The target is PTS sugar transporter subunit IIA from Thermoanaerobaculum.

Target sequence: MRLDHLLLPEHVLLDIPARTREEVLYFVAQALERSGLVNSAEDLVDHLLEREKLGATVVGHEAAIPHCKLPSLKQVVVAFARTQEPVPFGPEPKDRARFFFFVLSPPDEPAAHLQVLAEIARLLRDRDVEAGLAKVKTPQELLVLLAKRDNA

Starting minibinder sequence: MRRRSRAMARRTLRELERLLRVLRRLRREFAGEENEELRAVIFIFEQEVQDYIAEFRRALRAQ

This is the structural model for those sequences.
Amino acid sequence: MRLDHLLLPEHVLLDIPARTREEVLYFVAQALERSGLVNSAEDLVDHLLEREKLGATVVGHEAAIPHCKLPSLKQVVVAFARTQEPVPFGPEPKDRARFFFFVLSPPDEPAAHLQVLAEIARLLRDRDVEAGLAKVKTPQELLVLLAKRDNA
Amino acid sequence: MRRRSRAMARRTLRELERLLRVLRRLRREFAGEENEELRAVIFIFEQEVQDYIAEFRRALRAQ
């Protein structure tokens, strides 16, 4: 699975001024709605929040993997956001994130959903990727960073 | 979800149940404090697999 093929440059949002969990979700949801991949930003945010209630998606090192199932999707959709400052993203004060990989999947594709989540989790354990997420200045630089690690 | 898709759904359900057992074993194997971030990831996968299992069981029972 090639993550850099699923992630379009227009769905890489760098240094967004979101200060709350809901603001992060809305920035990304609006971008996906504008590109036509999602029918309603509000509906997407509702699904993401409902999933987050089941358990926080923070995974350490200021990263989170917000995800949900959307009945309207035909294929897995990935987006990335980096906030200007870390944002609360879980039930505990230490649950803060500034790097967000979004994964939206059709409800009947568990294999694809789990494979994309696994690839993101693998990349987030890579020290060069972790460091690079803070440093990339353009969506294209992010995609290059991710493509170098897909060879592993 | 009908005839052929019921057989595929049953196969998928068995695979998800096997995966859940593997994930639970991994969480126990990586119980140490140094693995907190890994356990958080494993827990996310456990929740997703449990949710899929519940959905597939409901779908198979309803038809």

All structures and changes in binding described here are computed predictions rather than measurements.

## Mutant 1: E48I

In the starting design, the first parent sequence, E48 on binder helix 2 forms a salt bridge with target R51 and hydrogen bonds with H67 and H113. The predicted verdict on E48I is greatly reduced binding, and the substitution is discarded. The mutant cannot be placed reliably on the target, probably because isoleucine offers these polar residues neither charge nor hydrogen bonds.

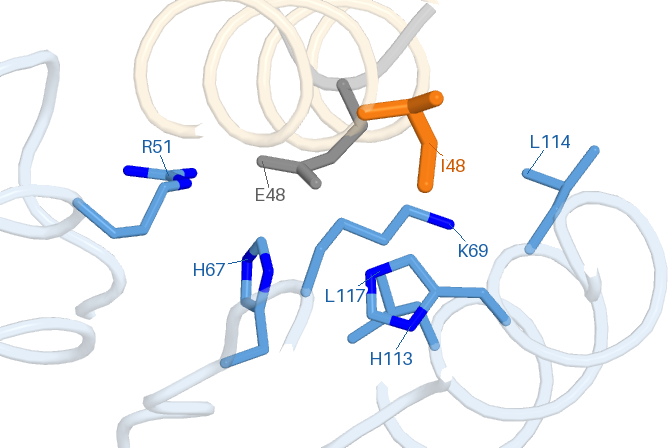
E48I near target R51, H67 and H113, with the old side chain gray, the new one orange and target residues blue. Here and below, any dashes link polar atoms that lie close in one sampled model; the text goes by what most predictions agree on, which may be fewer bonds.

## Mutant 2: E37L

Binder E37, on helix 2, lies against target G60 and H61 and hydrogen bonds to the latter. The E37L form is predicted to perform better than the parent sequence and replaces it. Leucine touches target V59, H61, L124 and R125, while binder A40 also meets V59. The added nonpolar contact seems to outweigh the lost hydrogen bond.

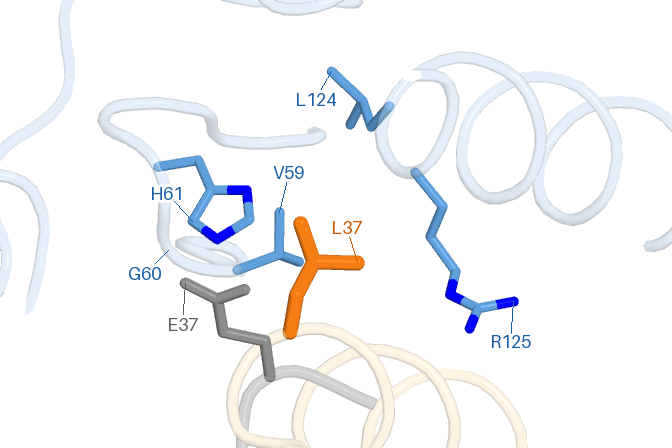
E37L with target V59, G60, H61, L124 and R125.

## Mutant 3: L38F

Neighbouring binder L38 has no persistent contact with the target. With L38F in place, the binder is expected to bind less well, so leucine stays. Phenylalanine reaches target R125, but binder L37 loses that contact and E48 loses a salt bridge to target K69. The ring may displace a useful neighbour.

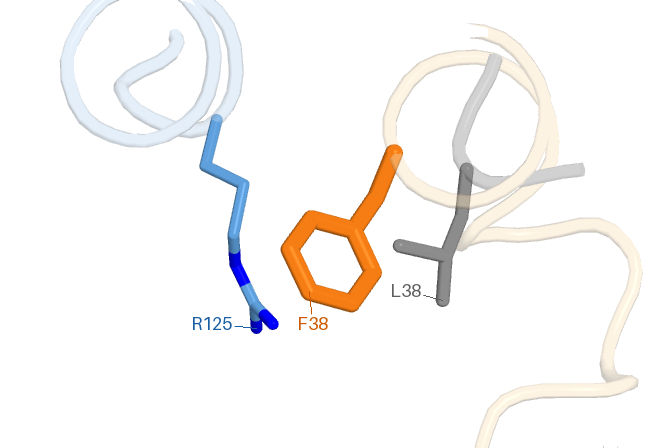
L38F beside target R125.

## Mutant 4: E48M

In the current parent sequence, E48 pairs with target R51 and K69 and hydrogen bonds to H67 and H113. Predicted affinity for the E48M mutant falls sharply, and it is set aside. No dependable bound arrangement emerges, suggesting that methionine's flexibility cannot compensate for the missing carboxylate.

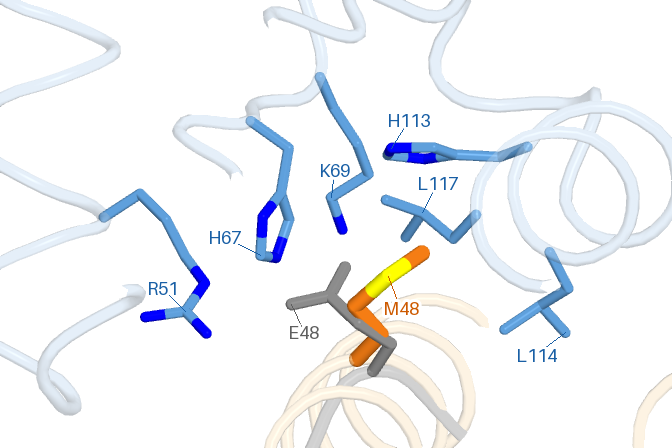
E48M with target R51, H67, K69 and H113.

## Mutant 5: V41I

Binder V41, on helix 2, rests against target A121. Under V41I, computed affinity goes up, and the substitution joins E37L in the parent sequence. Isoleucine touches the same residue, so no new partner explains the gain, although its extra carbon may fill the space beside the small alanine more completely.

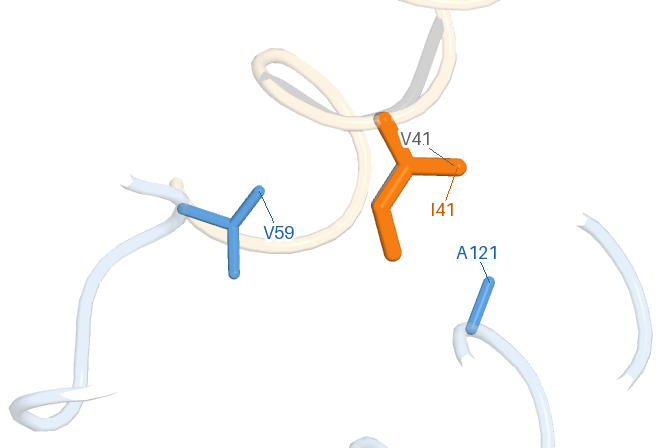
V41I with target V59 and A121.

## Mutant 6: E48Y

E48Y puts an aromatic ring in place of the binder carboxylate that engages target R51, K69, H67 and H113. The result is a large loss of predicted affinity, and the parent sequence stands. The mutant's position on the target is uncertain. Tyrosine can hydrogen bond, but is probably hampered by its bulk and lack of charge.

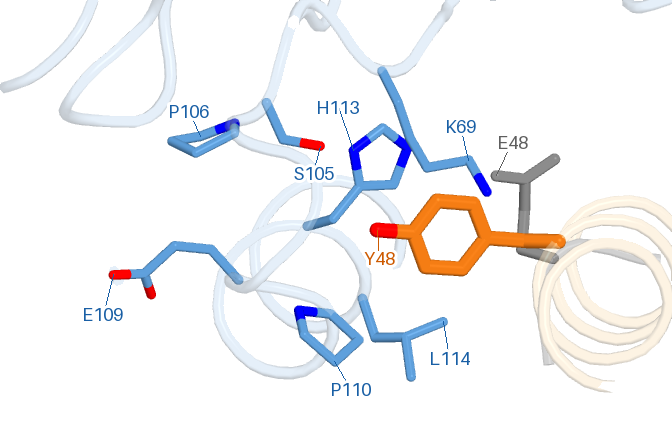
E48Y near target K69, S105, P110 and H113.

## Mutant 7: E48A

E48A trims the same binder side chain to a methyl group, removing its salt bridges and hydrogen bonds. The computed verdict is reduced binding, and glutamate is kept. Alanine only grazes target H113, L114 and L117. Elsewhere, binder L16, I44 and Y52 gain contacts with target P110, V59 and the P106 backbone respectively, while binder L37 leaves target L124. Alanine may cost less than the larger replacements because it forces no uncharged bulk into a polar site.

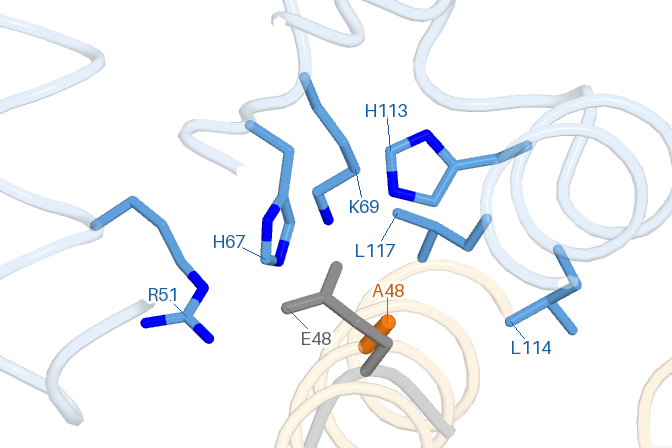
E48A with target R51, H67, H113, L114 and L117.

## Mutant 8: E48Q

E48Q keeps the approximate shape of the binder glutamate but removes the charge that pairs with target R51 and K69. This form is predicted to perform far worse than the parent sequence and is dropped. It has no reliably modelled binding mode. Since glutamine can still hydrogen bond, negative charge appears to be the decisive property.

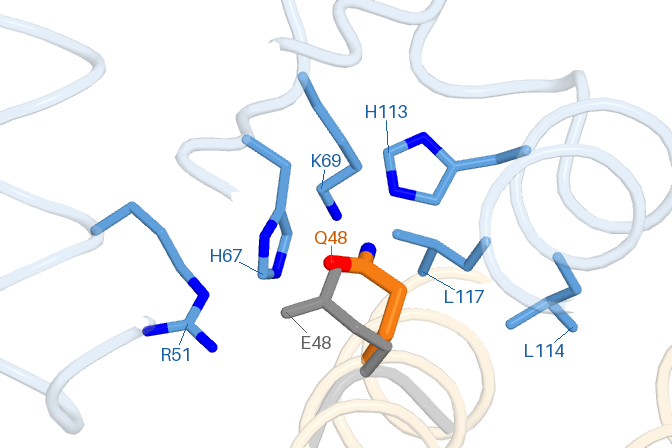
E48Q with target R51, H67, K69 and H113.

## Mutant 9: E48D

E48D shortens the binder side chain facing target R51, K69, H67 and H113 while preserving its charge. With it in place, the binder is expected to bind better, and this mutant becomes the parent sequence.

Aspartate keeps the R51 salt bridge and the histidine hydrogen bonds, and now nestles against H113 as well as H67, though it no longer pairs with K69. Binder L16, F43 and Y52 gain contacts with target P110, G55 and P107 respectively. The shorter acid plausibly lets the binder sit closer.

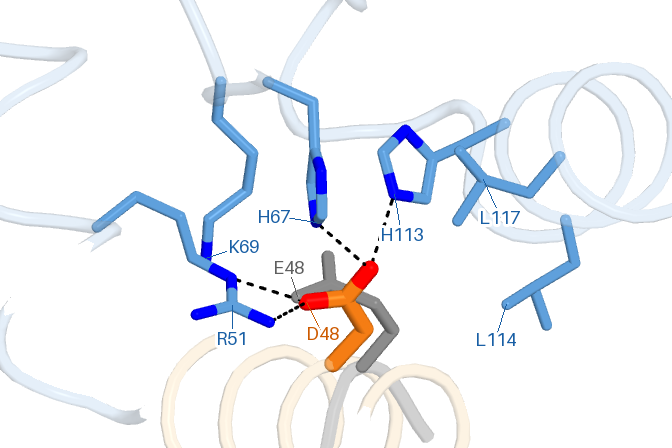
E48D among target R51, H67, K69 and H113.

## Mutant 10: E36Y

Binder E36, on helix 2, touches target G60 and forms a salt bridge with K94. Predicted affinity for the E36Y mutant stays about the same, and the substitution is not adopted. Tyrosine lies against target V59 and G60. Binder L37 and I41 pick up target H61 and V59 respectively, while binder Y52 loses target P107. The new packing may roughly repay the lost salt bridge.

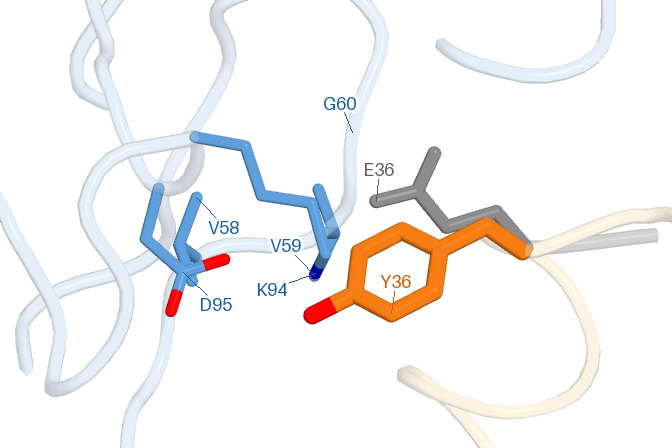
E36Y with target V59, G60 and K94.

## Mutant 11: F43A

Binder F43, on helix 2, leans on G55 in a target loop. Under F43A, modelled affinity holds roughly steady, and the parent sequence is retained. Alanine makes no lasting contact. Binder Q47 now meets target R51 and L54, and binder Y52 hydrogen bonds to the target P106 backbone, but binder D51 loses its salt bridge to target K69. Either the ring contributes little or these shifts offset its removal.

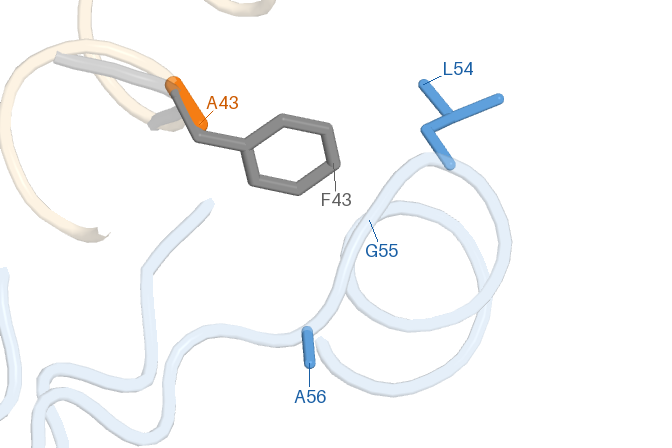
F43A beside target L54, G55 and A56.

## Mutant 12: A40M

A40M lengthens a small side chain on binder helix 2 that touches target V59. The prediction is near parity in affinity, so alanine remains. Methionine still contacts V59, as binder E36 now does, and binder Y52 gains contacts with target E109 and the P106 backbone. The position appears to have room for a longer side chain without rewarding it.

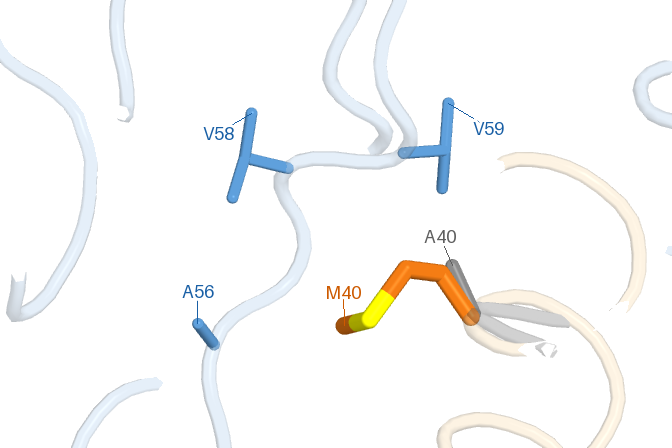
A40M with target A56, V58 and V59.

## Mutant 13: L16N

L16 reaches from binder helix 1 to target P110. The predicted verdict on L16N is much weaker binding, and leucine is kept. Asparagine still touches P110, so the contacts do not explain the loss. A polar amide may suit the nonpolar proline ring poorly, or may destabilize the binder's own helix.

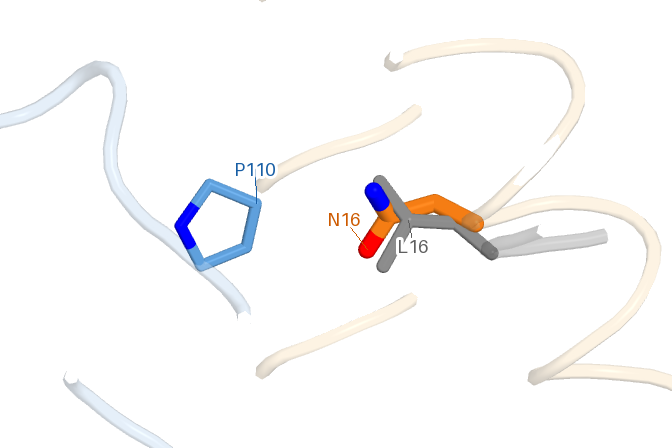
L16N beside target P110.

## Mutant 14: D48P

Binder D48 pairs with target R51 and hydrogen bonds to H67 and H113. The D48P form is predicted to perform far worse than the parent sequence and is discarded. No convincing complex is obtained. Proline removes the acid and, lacking a backbone amide hydrogen, probably also distorts helix 2.

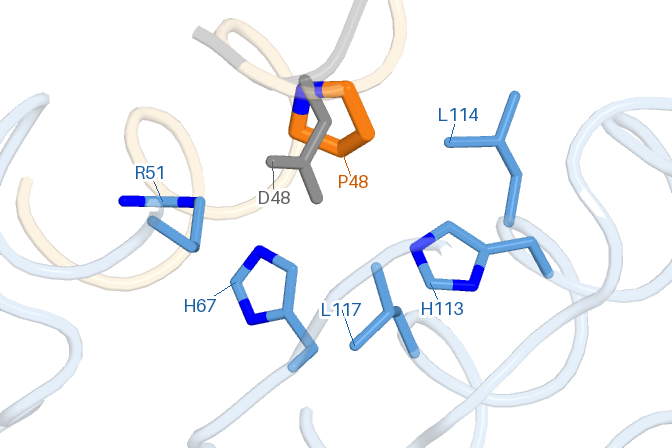
D48P with target R51, H67 and H113.

## Mutant 15: E36F

E36F puts a nonpolar ring where the binder glutamate meets target G60 and K94. The binder is expected to bind about equally well, and the parent sequence is unchanged. Phenylalanine spreads across target V58, V59 and G60. As with tyrosine, packing on this loop seems an even exchange for the salt bridge.

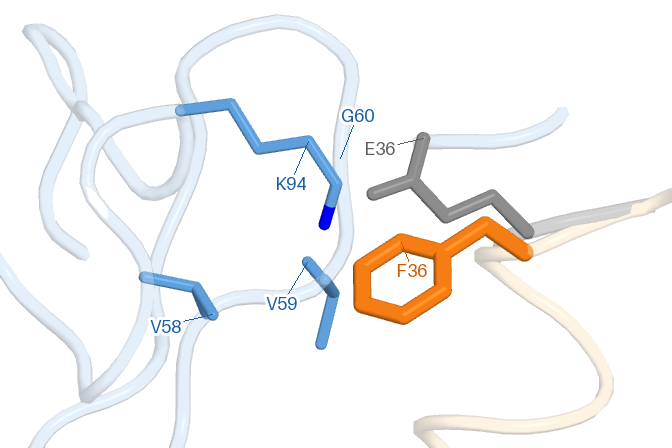
E36F with target V58, V59, G60 and K94.

## Mutant 16: F45Y

F45, on binder helix 2, sits against L114, L117 and A118 of a target helix. Predicted affinity for the F45Y mutant drops steeply, so phenylalanine stays. Tyrosine keeps these partners and adds hydrogen bonds to the backbone of L114 and A118. Binder L37 and I41 gain target H61 and V59 respectively, but binder E36 loses target G60 and K94, and binder F43 loses target G55. Accommodating a hydroxyl in this nonpolar patch may shift the binder and cost more than the hydrogen bonds return.

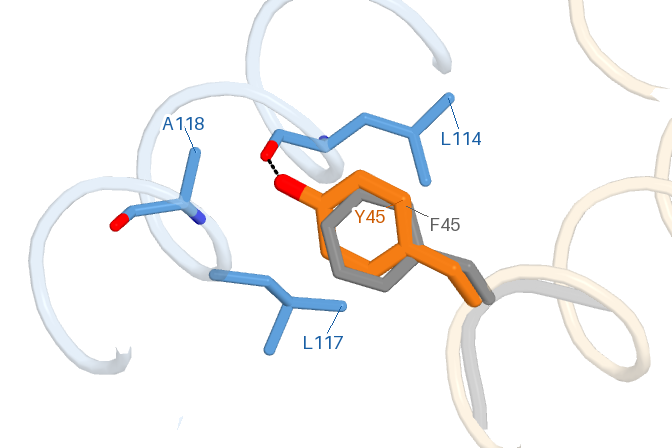
F45Y with target L114, L117 and A118.

## Mutant 17: V49I

Binder V49, a helical turn beyond F45, also contacts target L114. Under V49I, computed affinity goes down, and valine is retained. Isoleucine still meets L114, while binder I41 gains target V59 and binder E36 loses target G60. The contacts give no clear cause, but valine may already fill the available space.

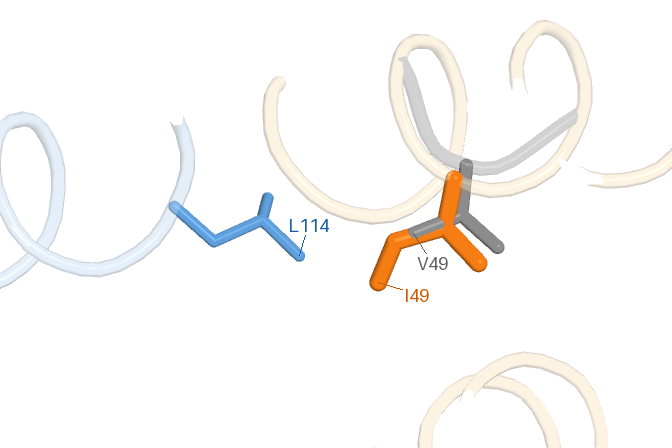
V49I beside target L114.

## Mutant 18: L37G

L37G removes the binder side chain that lies against target V59, L124 and R125. The result is a loss of predicted affinity, and the substitution is not kept. Glycine scarcely reaches V59 and R125. Although binder I41 gains target V59, binder E36, A40 and F43 lose their packing against the target loop. Both the missing leucine surface and glycine's low helix propensity may contribute.

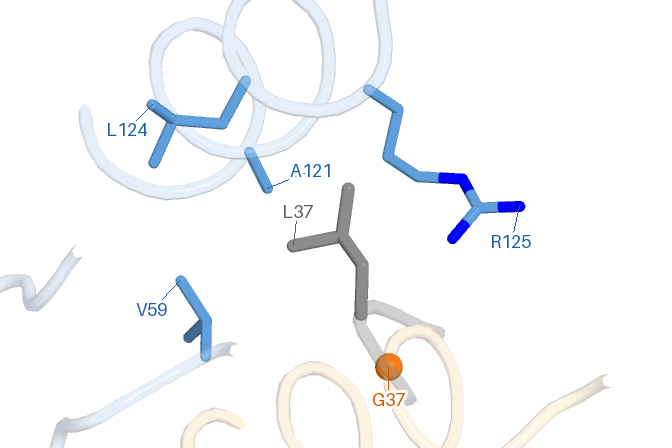
L37G with target V59, A121, L124 and R125.

## The resulting design and the target's preferences

The best design carries E37L, V41I and E48D. It is predicted to bind far better than the starting design, and its interface is modelled with confidence.

Final sequence: MRRRSRAMARRTLRELERLLRVLRRLRREFAGEENELLRAIIFIFEQDVQDYIAEFRRALRAQ

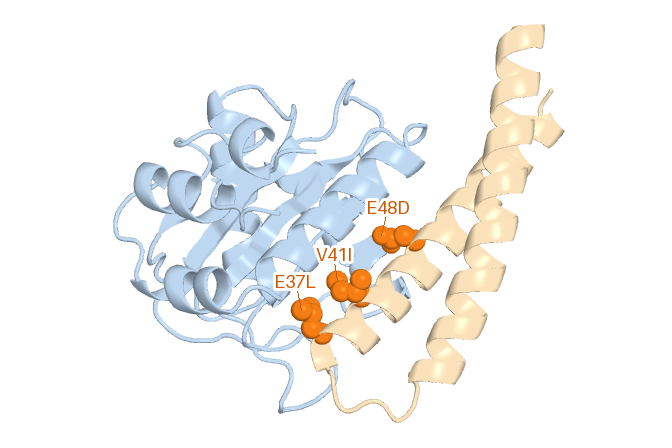
The final complex, with the target pale blue, the binder pale orange and the side chains from E37L, V41I and E48D as orange spheres.

The predictions favor a binder whose helix 2 presents an acid at position 48 to target R51, H67 and H113, with aspartate preferred over glutamate. Every uncharged replacement tried there lowers predicted binding, including glutamine.

Around this polar anchor, they favor nonpolar side chains of matching size: binder L37 against target V59, L124 and R125, I41 against target A121, F45 against target L114, L117 and A118, V49 against target L114, and L16 from helix 1 against target P110. Binder positions 36, 40 and 43 tolerate the substitutions tried. Binder I44, Y52 and F56 add packing, and D51 and E55 pair with target K69, but their importance is untested.

The predictions argue against neutralizing position 48, adding polarity at 16 or 45, enlarging 38 or 49, and placing glycine at 37 or proline at 48. They also caution against applying one rule everywhere, since the same change from valine to isoleucine is favored at binder position 41 and disfavored at 49.